User: How does this nanobody sit on its target, tRNA1(Val) (adenine(37)-N6)-methyltransferase from Cytophagales?

Target: MNPAPAPKRQKNTFFQFKQFRVEQERCALKVCTDACTLGAWAPVDNVATALDIGTGTGLLALMLAQRAPQARIDAVELEADAAAQARDNVRHSPWAERIQVHAESIQAFAARTSTRYDLIVSNPPFYQNSLRSPGTARRAALHGDTLPLATLAQLATDLLQPAGRLAVLLPPGEAVSVATLLREHGWFPVKRLYLHEREEAPCLRHLQLFCRDRRGVQEETLYVRTAAQHYTDAYRRLLRDFYLIF

Starting nanobody: QVQLVESGGGLVQPGGSLRLSCAASGFTLSDYLMGWFRQDPGKEREFVAALGPSGGNTAYADSVKGRFTISRDNAKNTLYLQMNNPKPEDTAVYYCARGARDSAGFSDDEIDYWGQGTQVTVSS

Structure prediction before any mutation:
Amino acid sequence: MNPAPAPKRQKNTFFQFKQFRVEQERCALKVCTDACTLGAWAPVDNVATALDIGTGTGLLALMLAQRAPQARIDAVELEADAAAQARDNVRHSPWAERIQVHAESIQAFAARTSTRYDLIVSNPPFYQNSLRSPGTARRAALHGDTLPLATLAQLATDLLQPAGRLAVLLPPGEAVSVATLLREHGWFPVKRLYLHEREEAPCLRHLQLFCRDRRGVQEETLYVRTAAQHYTDAYRRLLRDFYLIF
Amino acid sequence: QVQLVESGGGLVQPGGSLRLSCAASGFTLSDYLMGWFRQDPGKEREFVAALGPSGGNTAYADSVKGRFTISRDNAKNTLYLQMNNPKPEDTAVYYCARGARDSAGFSDDEIDYWGQGTQVTVSS
């Protein structure tokens, strides 16, 4: 007997990790490979305070809480439905006491907080090629639908401890632009990860780590899958503590 | 041909216990991410428990953690859900599910096979 076709569900309503679950029905942005890579890749050694800018579902904050058991984490999200989802995910996680979700713009949060952070992580919204017309591009900029890269550079200066670090996930073009802006504010790249779906695929994202110390850049490349569509050993090692299949 | 056949459902008293079985054929159960879901009439299916491939890890919905245990018997190619201390809100049709090969996690759009379901009723 063939199994009956599955009843239709709203697709992609949750993602189950080894130690926590992310409900994502109320979010425009879903759990994805590149965000998980950032959460597993960002350094957590000596991190007592961390900030997740644009937390969405709370994914990065939850991953950091798992990896840095002493860290207190602020997670900022402008969109009310997404912030509510992040709060629910945090409340149902083992680390609810160490993560605070703030439903506001990062600019409003930065203006009121006195906290300086050991680590800031961000998978920020960024300009896409779909903003082709001058009117559409002007409207997006005026409404603040994306986090300007110059704003991110200023936030790093305002919010990081002097020995703090910024870990940012961006498409290649925006990653180059943000590195230039950060250098102008005295933040220098020290690690860079080039993320590809597979060896012959174009580079999808740059993950970059910035600090005040100018000491050169360690570069690495990560392929998520082999040509046969299996996860690579490198990706399995990176996400081993998170993905159930690993 | 892949099949998942649930059994062991029925009426159970609060505080009792019940063990559900999911006999798998057409594939080796320990090679896949496997799980249990449940559904009340008129509602969406909800996640109950997951078990990773060989050497695998488990995960549970908060509502069942500490009361339910997922396990498997590789010799019988069978997945189990041990339901201890069931409550009236555990009343549902329970479905065995197989995750797609190479899926990263256990999400509802990465399930490639479902069983037919078995009814569990917890009397009040």

Reply: Numbering each chain sequentially, CDR3 residues S107, D108 and D109 lie along the target's N12 to F15, while D102 and A104 reach its Y231 and nearby residues. The nanobody's L33 and P53 rest on target L244 and I245, and its framework F37 and F47 on target F14 and Q16. All structures and binding changes here are a model's predictions, not measurements.

User: What do P53Y and D108V do?

Reply: The calculation disfavors them, so the starting design remains the incumbent, the best so far. The variant has no reliable placement. Valine cannot make D108's side-chain hydrogen bonds to target N12 and T13, though tyrosine's bulk beside target I245 may also matter.

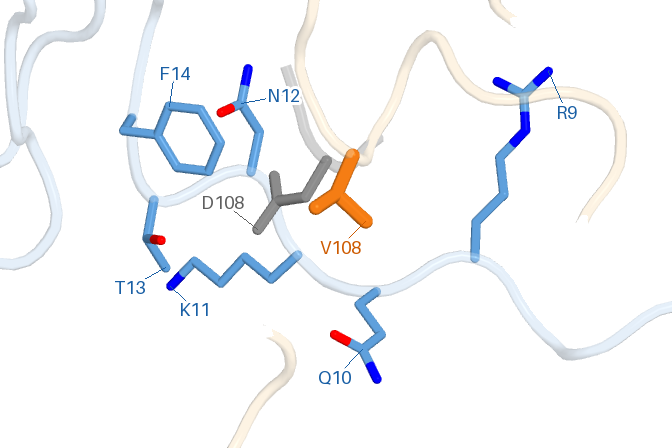
D108V beside target R9 to F14, with the old side chain gray, the new one orange and target residues blue. Dashes in these pictures mark polar contacts in a single prediction; the text counts only contacts that most of the models share.

User: What about L33Y, D102S, A104I and D108G?

Reply: They are predicted to destabilize the complex and are dropped. The original residues all touch the target, at sites including L244, Y231, Y243 and T13. With the new pose uncertain, no single mutation can be blamed.

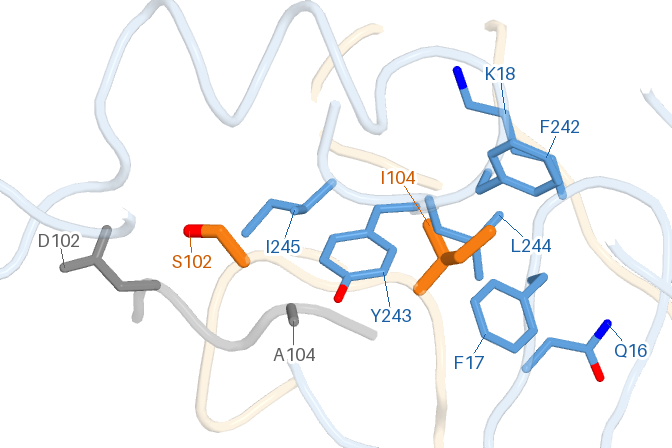
A104I and D102S overlaid on the earlier pose, near target Y243 to I245.

User: And G52R, D102E, G105N and S107T?

Reply: This set is also disfavored and discarded. The glycines only graze the target, G52 at L244 and G105 at F15 and Q16. Larger polar groups may fit poorly there, but no dependable pose confirms it.

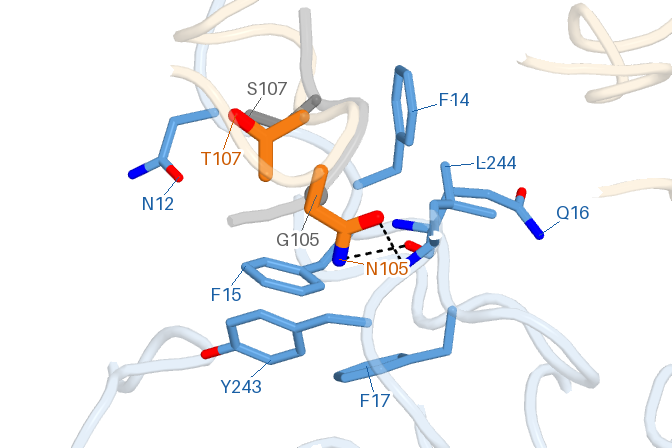
G105N and S107T near target F14 to F17.

User: What does A104P do alone?

Reply: It is predicted to stabilize the complex and gives a new incumbent. Alanine touches target Y243 and hydrogen-bonds through its backbone to Y231. Proline keeps Y243, adds target F15, and makes backbone hydrogen bonds with L244 and I245. Nanobody S107 also gains a bond to the target's F14 backbone. Proline's rigid ring may help settle the loop into this arrangement.

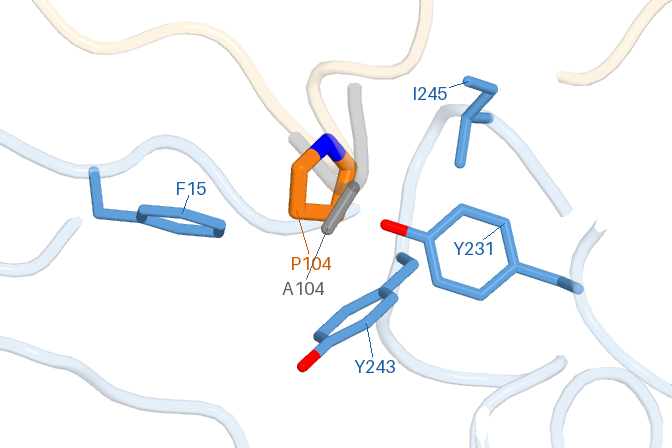
A104P among target F15, Y231, Y243 and I245.

User: How do D109I and E110L fare?

Reply: The calculation favors them, and both carry forward. In the incumbent, D109 merely brushes target R9 and E110 has no lasting contact. Now I109 packs against target Q10 and N12, and L110 against F15. Added nonpolar packing plausibly helps, though the credit cannot be divided.

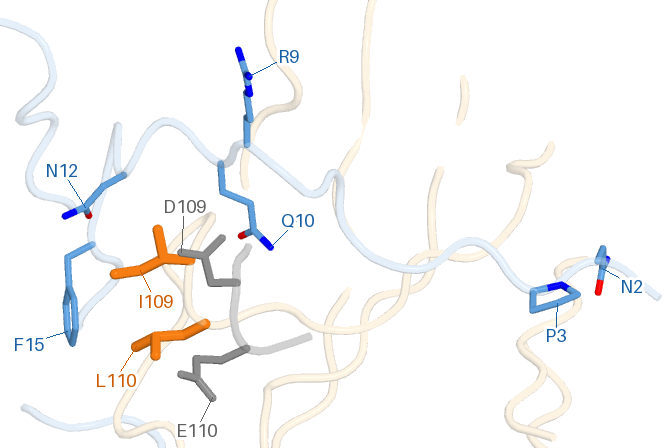
D109I and E110L near target R9, Q10, N12 and F15.

User: What about G52A, P104G, D108V and I109E?

Reply: They are strongly disfavored, and the incumbent stays. The pose is unresolved, but the set removes the proline ring from target F15 and Y243, a polar partner from T13, and a nonpolar one from Q10 and N12.

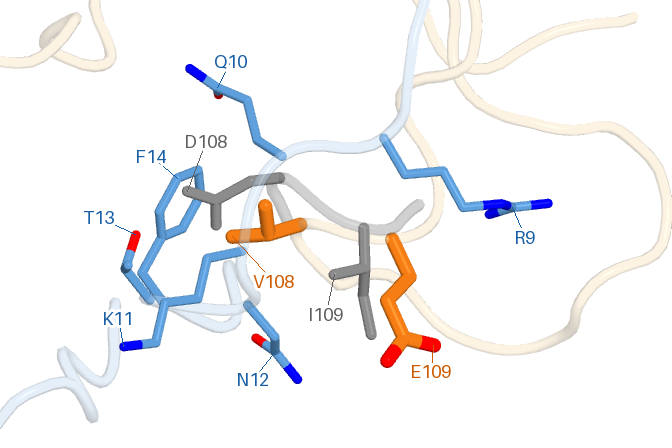
D108V and I109E beside target R9 to F14.

User: And S103R, P104D, D108S and Y113K?

Reply: These are predicted to destabilize the complex greatly and are not kept. No trustworthy pose emerges. S103 and Y113 hardly meet the target, so likelier costs are a charge beside its aromatic F15 and Y243 and a shorter reach toward T13.

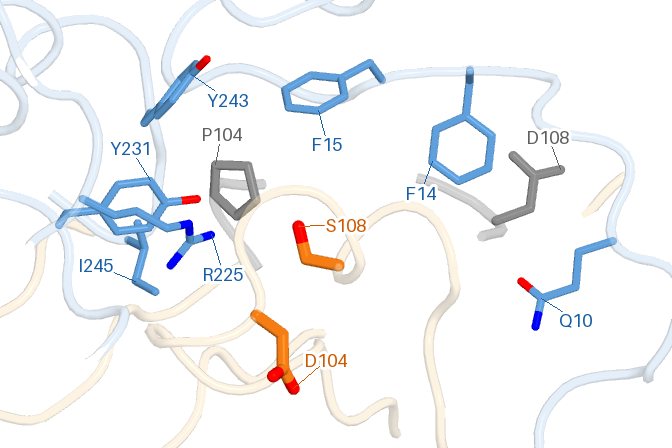
D108S and P104D overlaid on the earlier pose, near target F14, F15 and Y243.

User: What comes of P53L, G55D, G105V and D108N?

Reply: The calculation favors this trial, and all four join the incumbent. Where glycine made only glancing contact, V105 packs against target F15, Q16, F17 and Y243. N108 bonds to the target backbone at N12 and F14 rather than T13 and F14. L53 still meets target I245, and D55 has no steady partner. The pose shifts, bringing nanobody F47 and F106 onto target F14 and taking P104 off F15. Filling the aromatic patch with valine is a plausible cause, but it is not isolated.

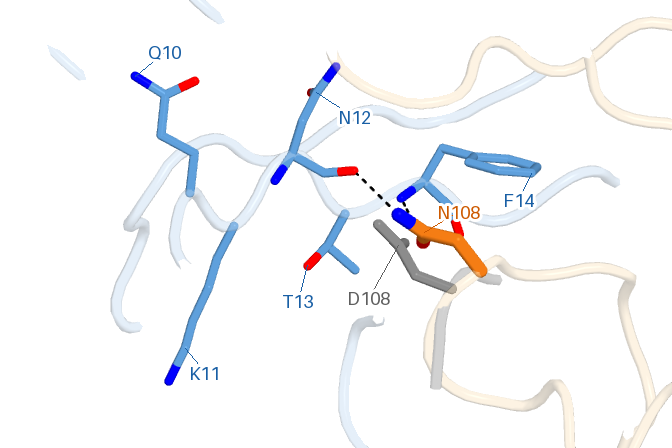
D108N beside target Q10 to F14.

User: What do V105I and N108V do?

Reply: They are strongly disfavored and dropped. In a shifted pose, I105 retains only target F15, V108 loses asparagine's contacts, and P104 loses its backbone bonds to target L244 and I245. Extra bulk, lost polarity or both could be responsible.

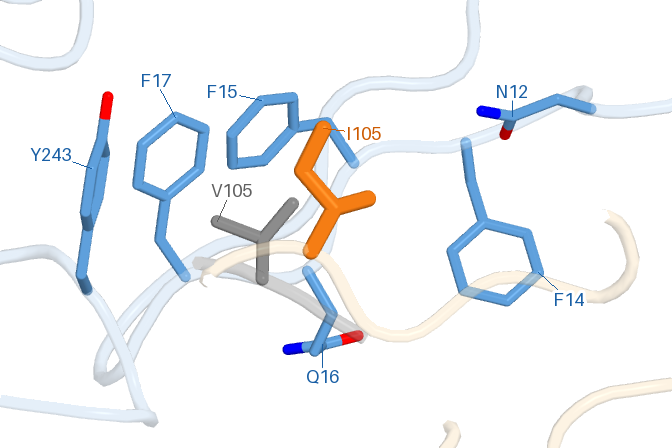
V105I near target F14 to F17 and Y243.

User: And D102R with V105L?

Reply: A large destabilization is predicted, so neither stays. R102 keeps the backbone bond to target Y231 but replaces the salt bridge to R225 with a like charge. L105 loses target Q16. P104's backbone bonds vanish again, hinting that larger residues at 105 displace the loop.

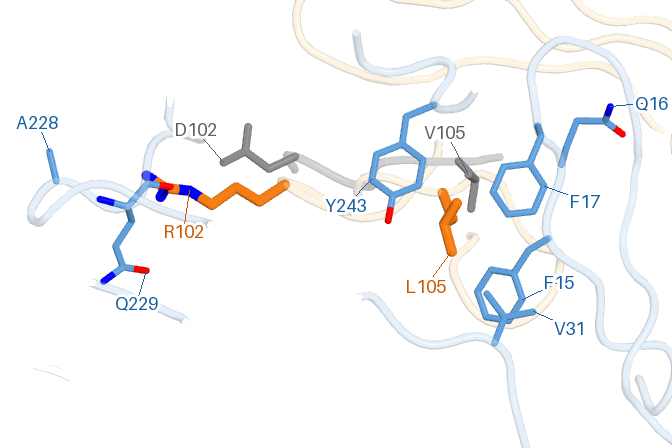
V105L and D102R with target F15 to F17, Q229 and Y243.

User: How about F106L and I111T?

Reply: The calculation strongly disfavors them, leaving the incumbent in place. L106 keeps the backbone bond with target Q16 but loses phenylalanine's packing on F14, and the pose moves. That suggests the aromatic contact matters, although position 111, without steady target contact either way, could support the loop.

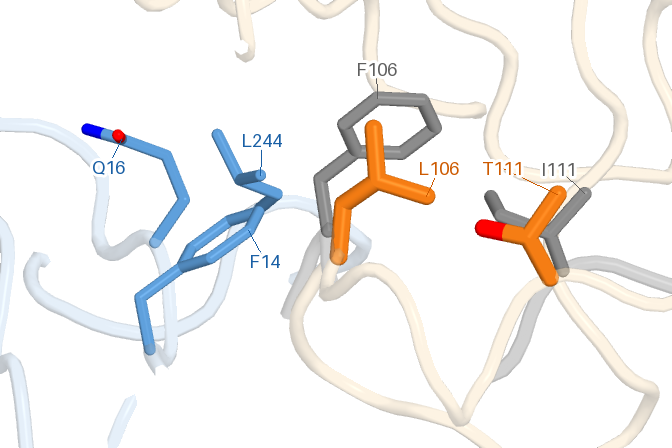
F106L and I111T with target F14, Q16 and L244.

User: What about A59H, P104M, F106N and I109L?

Reply: They too are heavily disfavored and discarded. The original residues pack against target Q16, Y243, F14, T13 and F15, so much of the interface changes at once. The variant cannot be placed reliably, leaving the cause open.

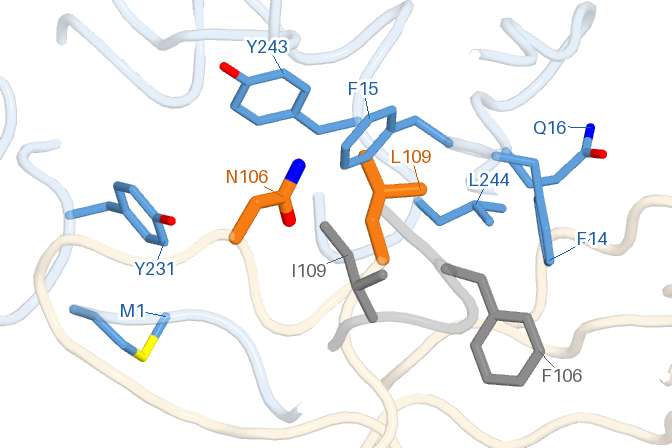
I109L and F106N overlaid on the earlier pose, near target F14 to Q16.

User: What happens with P104A and N108D?

Reply: Predicted stability is about unchanged, and the incumbent stays. A104 preserves proline's packing and backbone bonds, so this loop apparently can hold its arrangement without the ring. D108 trades asparagine's bonds to the target backbone for a hydrogen bond to T13 and a salt bridge to R26, still touching F14.

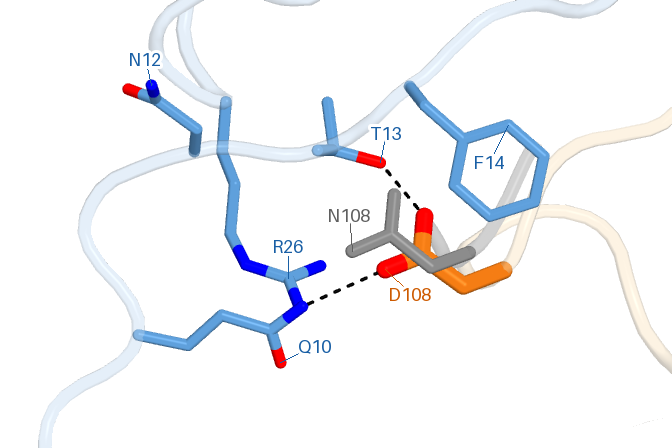
N108D near target N12, T13, F14 and R26.

User: And I109T with L110I?

Reply: They are predicted to destabilize the complex sharply and are dropped. I109 now rests on target T13 and F15, whereas threonine keeps only T13. Nanobody V105 also loses target Q16, and F106 loses F14. Neither residue at 110 has steady contact, which points tentatively to the smaller, more polar side chain at 109.

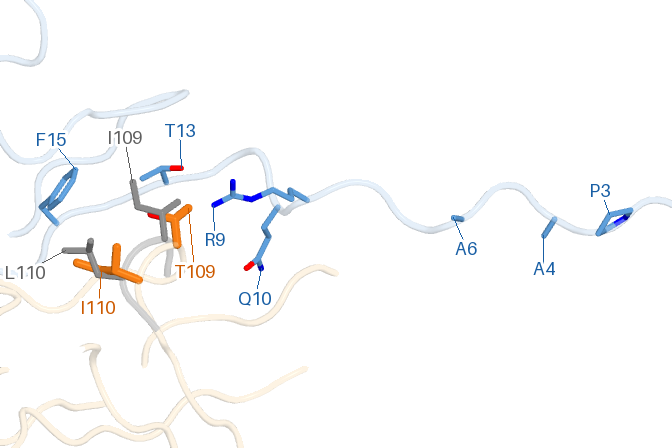
I109T and L110I near target Q10, T13 and F15.

User: What does N57M do?

Reply: The calculation disfavors it, so N57 stays. Asparagine only skims target K18, L244 and F246. Methionine packs against K18, and nearby nanobody residues gain bonds, including a salt bridge from D55 to target K18. These contacts do not explain the result.

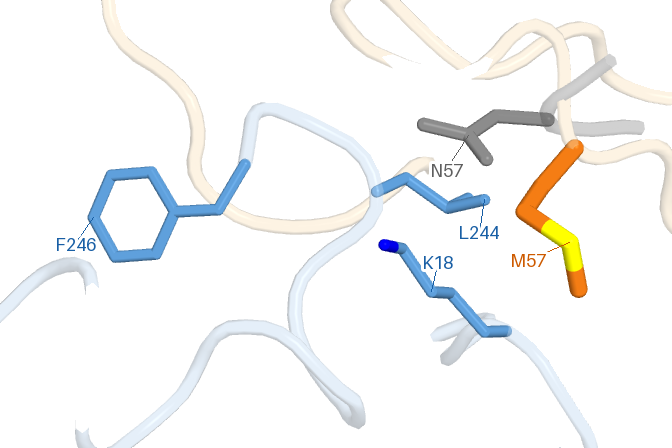
N57M with target K18, L244 and F246.

User: How do G56S and G99A fare?

Reply: They are predicted to stabilize the complex, and both are kept. Neither position contacts the target steadily before or after, so the interface offers no explanation. Replacing glycines might reduce loop flexibility.

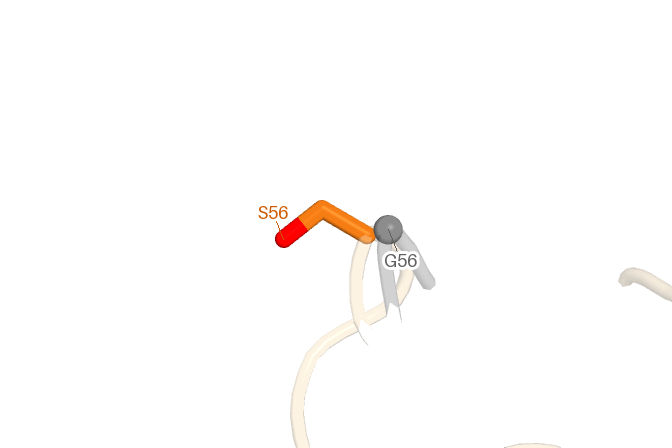
G56S, with no target residue close enough to draw.

User: Which design is best overall?

Reply: The one carrying P53L, G55D, G56S, G99A, A104P, G105V, D108N, D109I and E110L. The calculation strongly favors it over the start and models its interface confidently.

Final nanobody: QVQLVESGGGLVQPGGSLRLSCAASGFTLSDYLMGWFRQDPGKEREFVAALGLSDSNTAYADSVKGRFTISRDNAKNTLYLQMNNPKPEDTAVYYCARAARDSPVFSNILIDYWGQGTQVTVSS

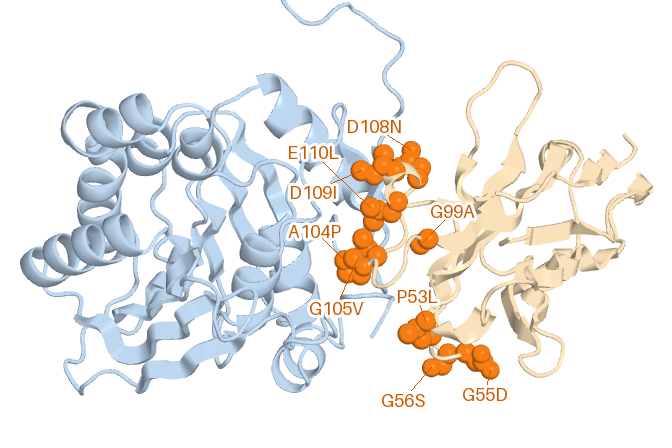
The final complex, with the target pale blue, the nanobody pale orange and mutated side chains as orange spheres.

User: What does this target want from a binder?

Reply: The predictions favor a CDR3 that bridges the target's N12 to F17 stretch and its Y243 to I245 segment, combining backbone hydrogen bonds with closely fitted nonpolar packing. On the nanobody, that suggests proline at 104 (alanine can serve in the remodelled loop), valine at 105, phenylalanine at 106, asparagine or aspartate at 108, and isoleucine at 109. Around them, D102 pairs with target R225, L33 and L53 cover target I245, and F37 and F47 cover target F14.

Disfavored variants enlarge V105, remove the ring at 106, put valine, serine or glycine at 108, make 109 polar, or reverse the charge at 102. Those mutations all come in groups, so each warning is an inference. N57M is disfavored alone despite added contacts, so more contact need not mean better predicted binding.